# A minibinder for a bacterial putative restriction endonuclease domain-containing protein

Target sequence: MLLELNQIIVPPGQQLLLKNVSWQMYENILSELGEGRAARINYYQGMLEIVTPLPEHEIGKVMIGDLVKALLEELDIDFWSLASTTFKNEAMAAGVEADDCFYIQNEAVIRGKKRIDLTVDPPPDLAIEIDITSRTRFNNYEALGVSELWRYGSDTEVVVRLKSCLALCCSHE

Starting binder sequence: MSERELFRRSVEALFANARQFMDELDALGLFAAHKVRRVNRAIDRQRRKVLRQFRREVRALKRQ

Predicted starting complex, target first:
């Protein structure tokens, strides 16, 4: 039996999990769904996740982004934000669409780029995840080498830190 | 708990975490005290801004 992606509905606040998804199939799904979709697509070692955020997600995304910018500006730390971007690496079998992301250590290298290729570009130093409905994406960020993850969810208040990028950026030993 | 109240609590937890994070950075001694104070004031300003926006959204829904 064949399913087409346009037959699949993931209601707001819900997720769909697909197992045994090859990297090539993940790439095909991303290509077919395109950009500008409401649903977010994440992938880790054969598991693909389709998540449709709640409408409240956009308010939280803007406010968290504004908070991060305010923190970095008050600390006199240069940064470059790429907002919602898909980060993926075939060698790590990982792909994630963050709600927001910031380059801090590598801001100068990335400044001005619109698209990121993790085979030649560094991962972001900080990613933001508003996980009101799902908690499945931690391993993707770690596998992709993201230094710090700020994650906020409906049932648990969690700041998951892979390592403190602010301490690294500001340390002179 | 309603979806709106759950969202509100998540946003408040965000700002509590930001303050806790700044307490941890302050303990490391990486930043001057005046910078830490400025950041904490910015966190408080953002919190008030978020709560104002939330009250506007609730008010708009009551008019429907």
């Amino acid at each position: 039996m064949l399913l087409e992606l346009n037959q699949i509905i993931v209601p707001p606040g819900q997720q769909l999990l697909l197992k045994n998804v090859s990297w090539q199939m993940y790439e095909n799904i991303l290509s077919e769904l395109g950009e500008g979709r409401a649903a977010r697509i994440n992938y880790y070692q054969g598991m693909l996740e389709i998540v449709t955020p709640l409408p409240e997600h956009e308010i939280g995304k803007v406010m968290i982004g504004d908070l991060v910018k305010a923190l970095l500006e008050e600390l006199d730390i240069d940064f470059w934000s790429l907002a919602s971007t898909t980060f993926k690496n075939e060698a790590m079998a990982a792909g994630v669409e963050a709600d927001d992301c910031f380059y801090i250590q590598n801001e100068a290298v990335i400044r001005g780029k619109k698209r990121i290729d993790l085979t030649v570009d560094p991962p972001p130093d900080l990613a933001i995840e508003i996980d009101i409905t799902s908690r499945t994406r931690f391993n993707n960020y770690e596998a992709l080498g993201v230094s710090e993850l700020w994650r906020y969810g409906s049932d648990t208040e969690v700041v998951v830190r892979l390592k403190s990028c602010l301490a690294l950026c500001c340390s002179h030993e | 708990m309603s979806e709106r109240e759950l969202f509100r609590r998540s946003v408040e937890a965000l700002f509590a975490n930001a303050r806790q994070f700044m307490d941890e950075l302050d303990a490391l001694g990486l930043f001057a005290a005046h910078k830490v104070r400025r950041v904490n004031r910015a966190i408080d300003r953002q919190r008030r801004k978020v709560l104002r926006q939330f009250r506007r959204e609730v008010r708009a829904l009551k008019r429907q």

All structures and binding outcomes here come from computation, and none has been measured.

## Along the binder's two helices

What does L6F+A18M, in the binder's first helix, do to the starting design?

Prediction: The candidate is expected to bind about as well. Both side chains grow, but neither design settles into a reliable position on the target, so there are no contacts to compare. The starting design remains the reference, the best design so far.

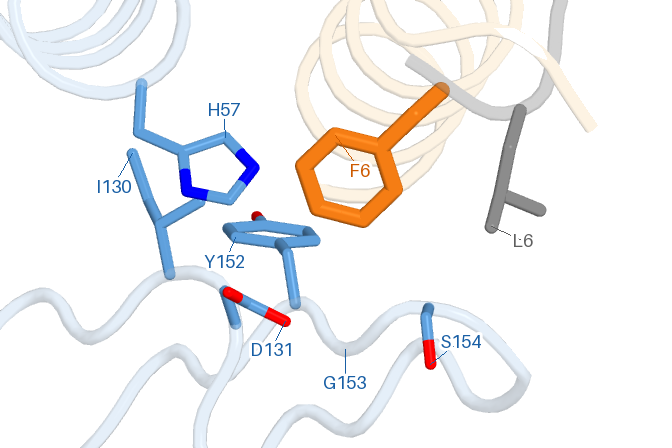
L6F near target His57, Ile130 and Tyr152, with the old side chain gray, the new one orange and target residues blue. The close-ups each come from a single predicted structure, whose polar contacts are dashed; a bond that most other predictions lack is treated as absent in the text.

How does N17R+V39A, with a change in each helix, compare?

Prediction: This is expected to be a stronger binder, and it becomes the reference. A defined pose emerges, with binder Ala39 against target Leu75 and binder Arg17 lacking a lasting partner. The smaller alanine may let the second helix sit closer, though the effects of the two changes cannot be separated.

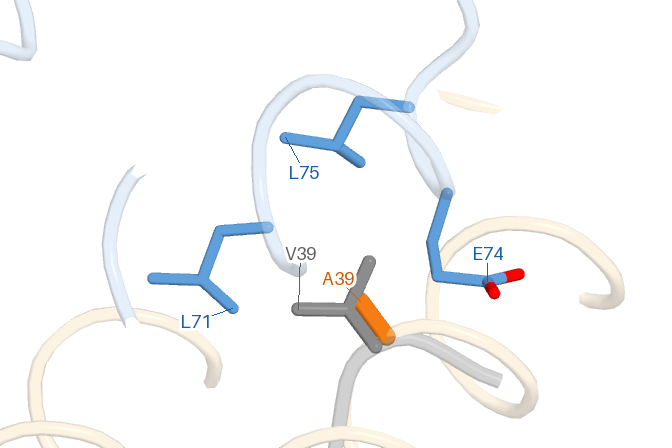
V39A beside target Leu71, Glu74 and Leu75.

What follows from K35E+Q46Y in the second helix?

Prediction: A much weaker binder is expected. In the reference, Lys35 rests against target Leu75 and forms a salt bridge with target Asp76, while Gln46 grazes target Met63, Asp66 and Leu67. The candidate has no dependable pose. Glutamate would plausibly repel target Asp76, and the bulky tyrosine may also fit poorly.

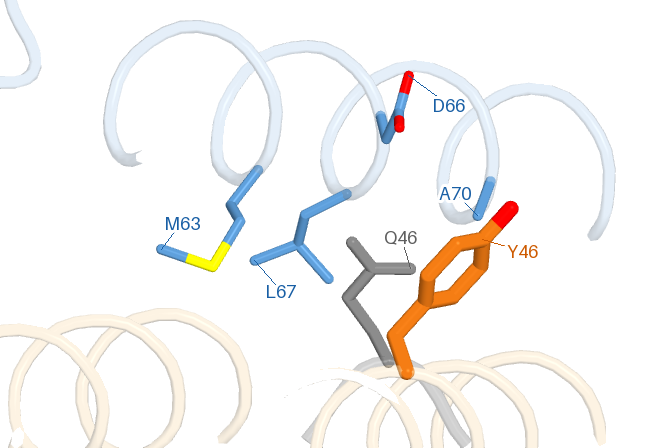
Q46Y with target Met63, Asp66, Leu67 and Ala70.

## The nonpolar contacts

Does L25V+V50I, which resizes a nonpolar side chain on each helix, matter?

Prediction: Expected binding is about the same, so the reference stays. Binder Leu25 lies against target Leu166, which the shorter valine only brushes. Binder Ile50 meets target Met63 just as valine does, finding no new partner with its extra carbon.

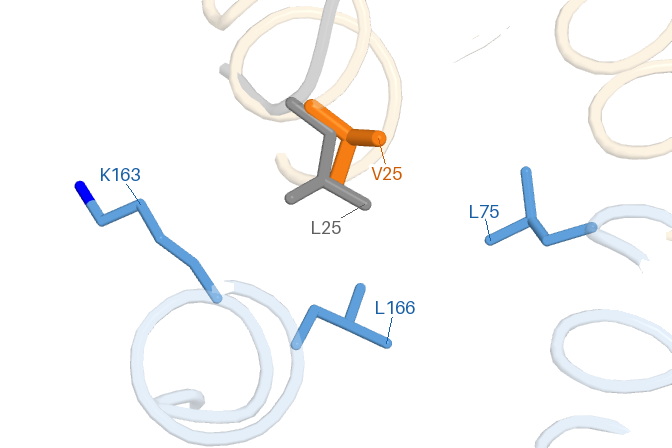
L25V near target Leu75, Lys163 and Leu166.

What about L14F+E57R, in the middle of the first helix and late in the second?

Prediction: The candidate is expected to be a comparable binder and is not kept. Binder Phe14 covers the same patch as leucine: target Met63, Ile64, Leu67 and Tyr152. That patch seems to accept either large hydrophobic residue. Binder Arg57 leans more fully on target Ile59 than glutamate does, without a net gain for the pair.

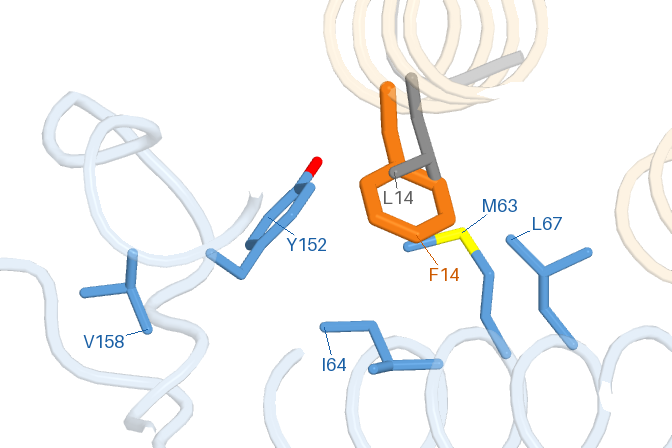
L14F among target Met63, Ile64, Leu67 and Tyr152.

How does the binder respond to S10Q+F31V, in its first helix and connecting loop?

Prediction: It is expected to be a weaker binder, and its placement becomes uncertain. The reference's Ser10 skims target Tyr152 and Ser154, while its Phe31 nestles against target Leu75, Ile77 and Cys170. Valine may be too short for that nonpolar patch, or glutamine too long for serine's place.

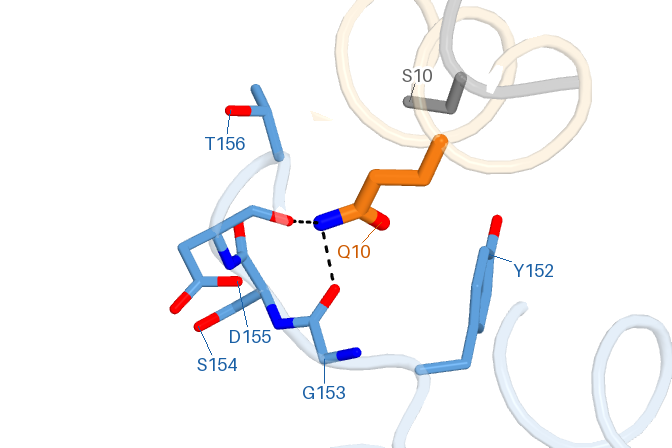
S10Q near target Tyr152, Ser154 and Asp155.

## Around target Glu74 and Leu75

What happens with A42N+E57A, both in the second helix?

Prediction: This candidate is expected to be a much weaker binder. In the reference, Ala42 sits against target Glu74 and Glu57 only just reaches target Ile59. The candidate cannot be placed reliably. Since position 42 has the closer contact, crowding by asparagine is a reasonable but unproven explanation.

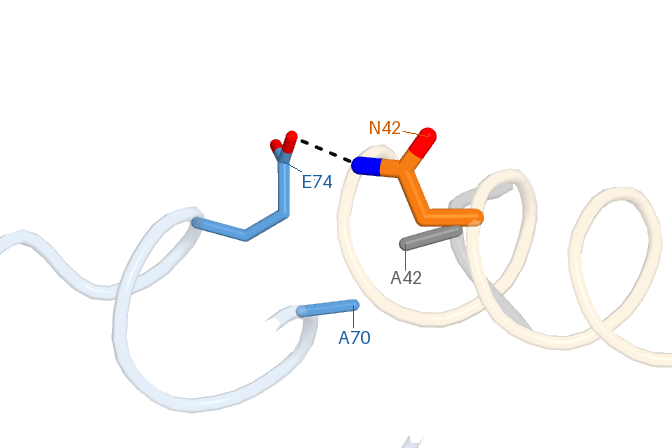
A42N beside target Ala70 and Glu74.

And with A42F+R45K, on neighboring turns of that helix?

Prediction: A far weaker binder is expected here too, with no settled pose. A large ring replaces the binder's methyl group beside target Glu74, and lysine replaces the arginine that forms a salt bridge with that same glutamate. Lysine keeps the charge but has different reach and hydrogen-bonding geometry, so either change could be responsible.

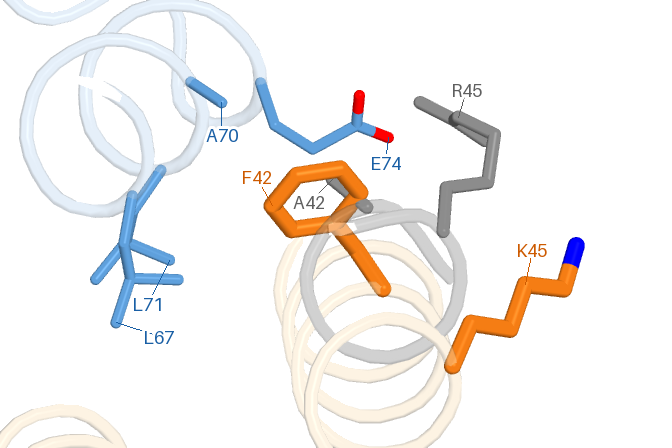
A42F+R45K with target Leu67, Ala70, Leu71 and Glu74.

## The loop and the flanks of the interface

What is the effect of L25Y+F31L, late in the first helix and in the loop?

Prediction: Binding is expected to be roughly unchanged, and the reference stands. Binder Tyr25 extends beyond target Leu166 to target Leu168 and Cys169. Binder Leu31, however, loses target Ile77 and Cys170 and only grazes target Leu75. The binder's Met22 also leaves target Leu71, and its Lys35 loses the salt bridge to target Asp76. Gains and losses may cancel.

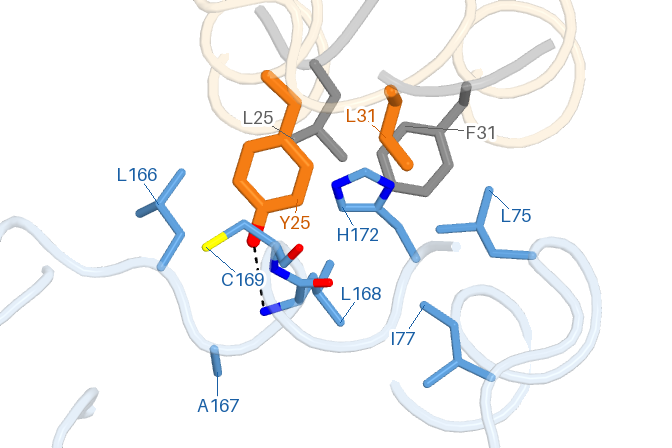
L25Y+F31L near target Leu75, Ile77, Leu166, Leu168 and Cys169.

Where does S10Y+A42N, which enlarges a small residue on each helix, lead?

Prediction: The result is expected to be a weaker binder. With no trustworthy pose, it is unclear what becomes of binder Ser10's light contact with target Tyr152 and Ser154, or binder Ala42's contact with target Glu74. Both candidates carrying Asn42 lose ground, which casts suspicion on it without clearing the tyrosine.

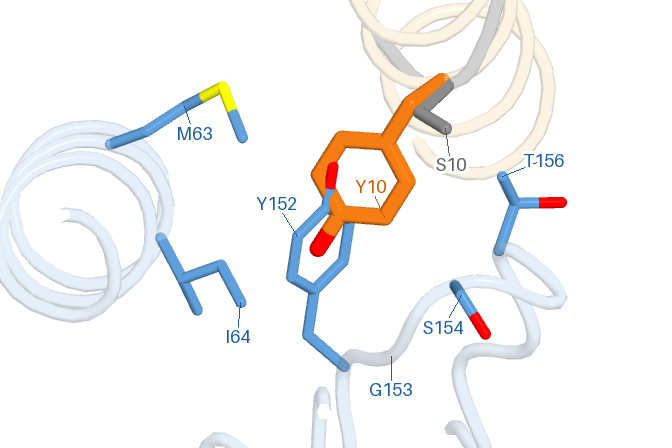
S10Y laid onto the reference's pose, near target Met63, Ile64, Tyr152 and Ser154.

How does E24D+L25F, at adjacent positions in the first helix, fare?

Prediction: It is expected to be a much weaker binder, with no clear position on the target. In the reference, Glu24 has no persistent partner and Leu25 touches target Leu166. These contacts do not explain so large a loss, especially as tyrosine's ring is accommodated at position 25 in an earlier candidate.

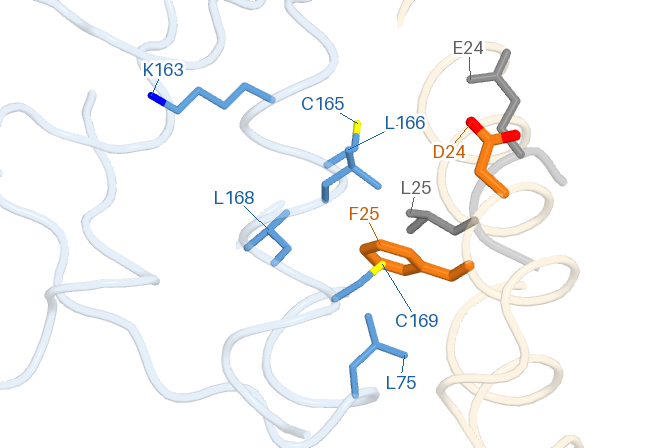
E24D+L25F near target Lys163, Leu166, Leu168 and Cys169.

What comes of L25I+A42M, a nonpolar swap in each helix?

Prediction: A weaker binder is expected. Binder Ile25 keeps the contact with target Leu166, but binder Met42 meets target Leu67, Ala70 and Leu71 in place of Glu74. The pose shifts: the binder's Leu14 leaves target Leu67, its Lys35 draws back from target Asp76, and its Arg38 loses a hydrogen bond to the backbone of target Glu74. Fitting the methionine may cost more than its new contacts return.

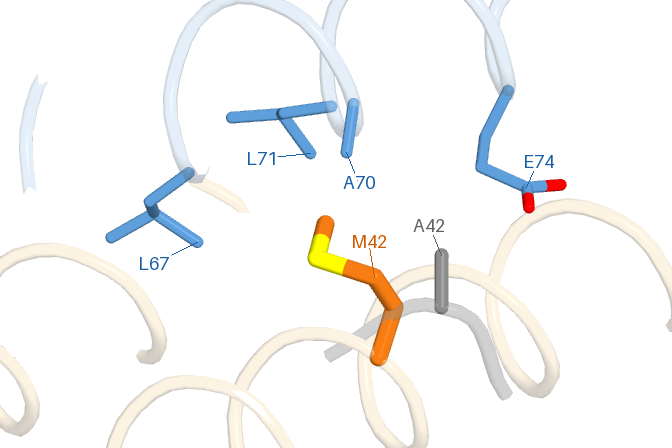
A42M with target Leu67, Ala70, Leu71 and Glu74.

What does F31Y+E57F do in the loop and second helix?

Prediction: The candidate is expected to be a weaker binder, and its pose is unresolved. Tyrosine adds a hydroxyl to the binder ring that lies against target Leu75, Ile77 and Cys170, where burying a polar group could be costly. E57F, which removes a charge at a glancing contact with target Ile59, may also contribute.

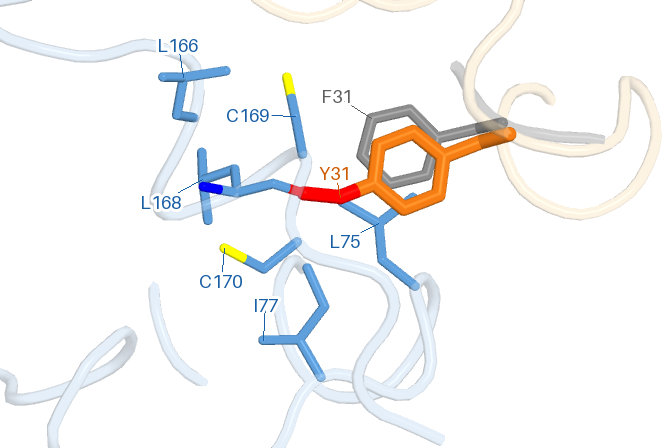
F31Y near target Leu75, Ile77, Cys169 and Cys170.

Does S10N+M22V, within the first helix, alter the picture?

Prediction: Neither a stronger nor a weaker binder is expected, so the reference holds. Binder Asn10 engages target Tyr152 more fully than serine does, while binder Val22 keeps target Leu71 but loses target Leu75. The pose shifts, bringing binder Arg17 onto target Trp150 and binder Phe21 onto target Leu71, and letting binder Gln46 hydrogen-bond to the backbone of target Met63. In exchange, binder Phe7 leaves target Ile59, and binder Leu14 leaves target Met63 and Leu67.

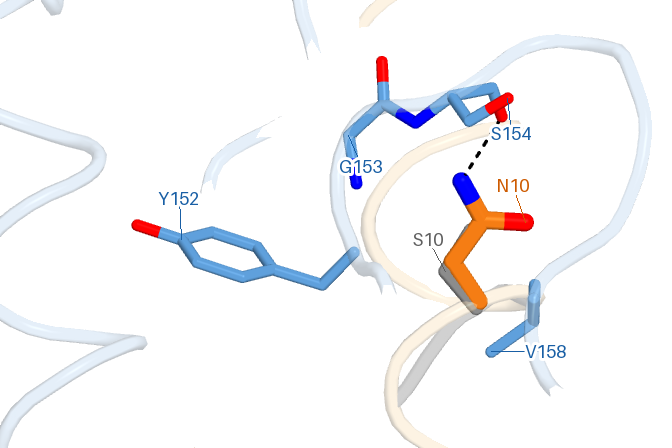
S10N with the old binder laid onto the new pose, near target Tyr152, Ser154 and Val158.

## Across the target's helix and strands

What is the outcome of F15Y+R17S, midway along the first helix?

Prediction: This pair is expected to make a stronger binder and is carried into the new reference. Binder Tyr15 keeps target Leu67 but gives up target Met63, and binder Ser17 lightly touches target Val158, where arginine has no stable contact. Binder Gln46 gains a hydrogen bond to the backbone of target Asp66, while binder Phe7 leaves target Ile59. The helices may seat better, but neither change can be credited alone.

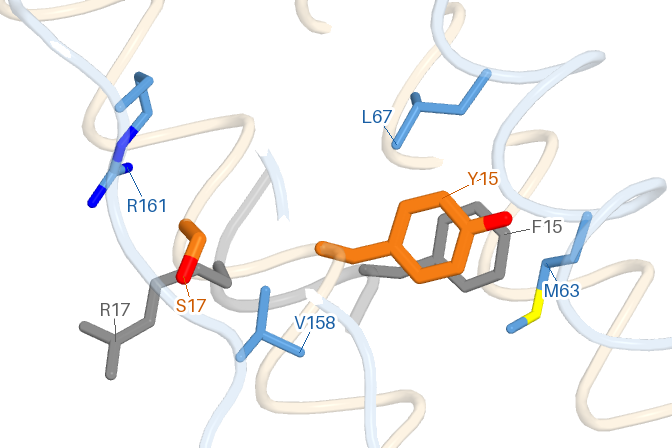
F15Y+R17S with target Met63, Leu67, Val158 and Arg161.

How does L14V+L28F, also in the first helix, compare with this reference?

Prediction: It is expected to be a far weaker binder. Binder Leu14 spans target Met63, Ile64, Leu67, Tyr152 and Val158, of which valine reaches only Met63 and Tyr152. Binder position 28 trades a faint contact with target Ala167 for a firmer one with target Leu166, which binder Phe21 and Leu25 both lose. An underfilled patch at position 14 is plausible, as is disruption by the new ring.

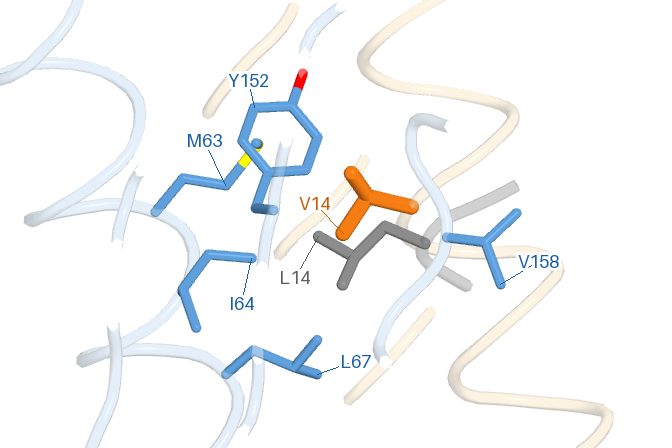
L14V among target Met63, Ile64, Leu67, Tyr152 and Val158.

What about Y15F+Q46D, where both helices face target Leu67?

Prediction: A much weaker binder is expected, and no reliable pose remains. In the reference, Tyr15 and Gln46 both touch target Leu67, and Gln46 hydrogen-bonds to the backbone of target Asp66. Phe15 is compatible with a defined pose in the previous reference, which points toward Asp46. It may bring a negative charge near target Asp66 while being too short to keep glutamine's packing.

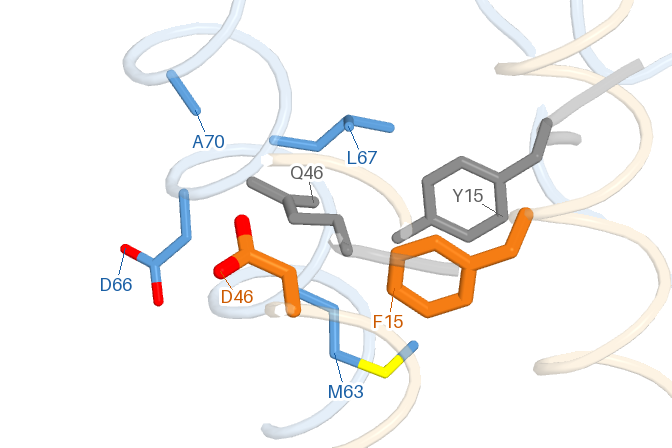
Y15F+Q46D near target Met63, Asp66, Leu67 and Ala70.

What results from F21Y+Q46E, one change on each helix?

Prediction: The candidate is expected to be a stronger binder and takes over as the reference. Binder Tyr21 retains phenylalanine's contacts with target Glu148, Trp150 and Leu166 and adds target Val159 and Leu168. It also hydrogen-bonds to target Glu148 and the backbone of target Ala167 and Leu168. Binder Glu24 gains a salt bridge with target Arg161 and binder Ala18 meets target Trp150, though some contacts lapse, including binder Leu14's with target Tyr152.

Binder Glu46 still rests on target Leu67, but loses the backbone hydrogen bond and sits near the like charge of target Asp66. Tyr21 therefore seems the likelier source of the gain, although it is not tested alone.

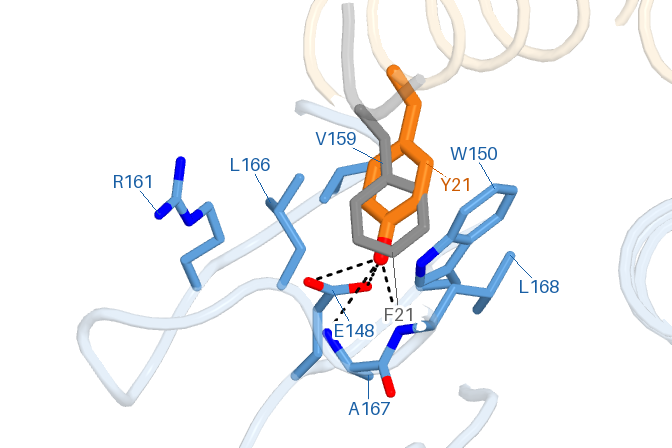
F21Y with target Glu148, Trp150, Val159, Leu166, Ala167 and Leu168.

What does E3L+V50G, early in the first helix and within the second, bring?

Prediction: This is expected to be a much weaker binder and is not kept. The pose is different, with binder Leu3 on target Leu71, whereas Glu3 has no regular partner. Binder Gly50 loses valine's contact with target Met63. Glycine may loosen the helix, and the new leucine may encourage another arrangement.

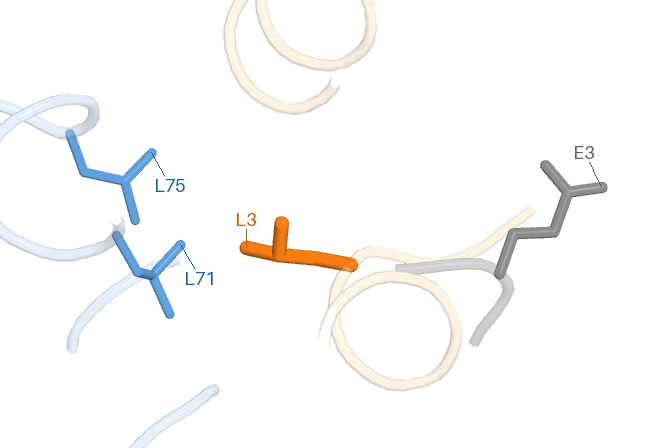
E3L with the old binder laid onto the new pose, near target Leu71 and Leu75.

## The whole interface

The best design carries F15Y+N17S+F21Y+V39A+Q46E relative to the start. It is expected to be a much stronger binder than the starting design, and its interface is predicted with confidence.

Final binder sequence: MSERELFRRSVEALYASARQYMDELDALGLFAAHKVRRANRAIDRERRKVLRQFRREVRALKRQ

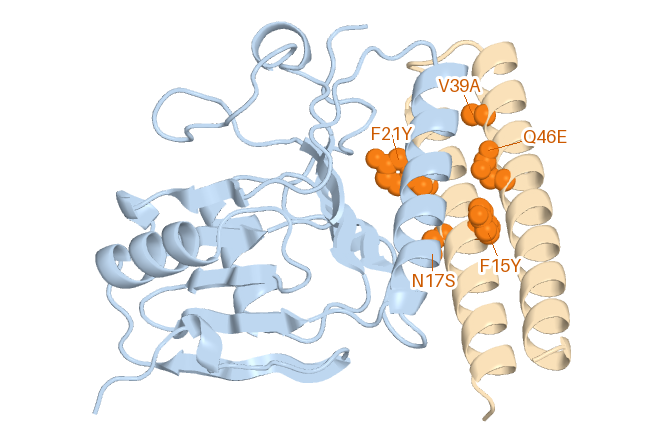
The final complex, with the target pale blue, the binder pale orange and side chains that differ from the start as orange spheres.

The predictions favor a broad nonpolar face. Binder Leu14, Tyr15 and Val50 cover the region around target Met63 and Leu67, while binder Met22, Phe31, Ala39 and Ile43 cover that around target Leu71 and Leu75. Position 14 appears to need a large hydrophobic side chain, and positions 17, 39 and 42 seem to suit small ones. At position 21, tyrosine offers both a ring for target Trp150 and a hydroxyl for target Glu148.

They also favor complementary charges: binder Lys35, Arg38, Arg45 and Lys49 along target Asp76, Glu74 and Asp66, binder Arg9 at target Asp155, and binder Glu24 at target Arg161.

Because changes come in pairs, the cautions are inferences. The predictions disfavor candidates that enlarge Ala42, shorten Leu14, reverse the charge of Lys35, or carry valine or tyrosine at 31, aspartate or tyrosine at 46, or glycine at 50.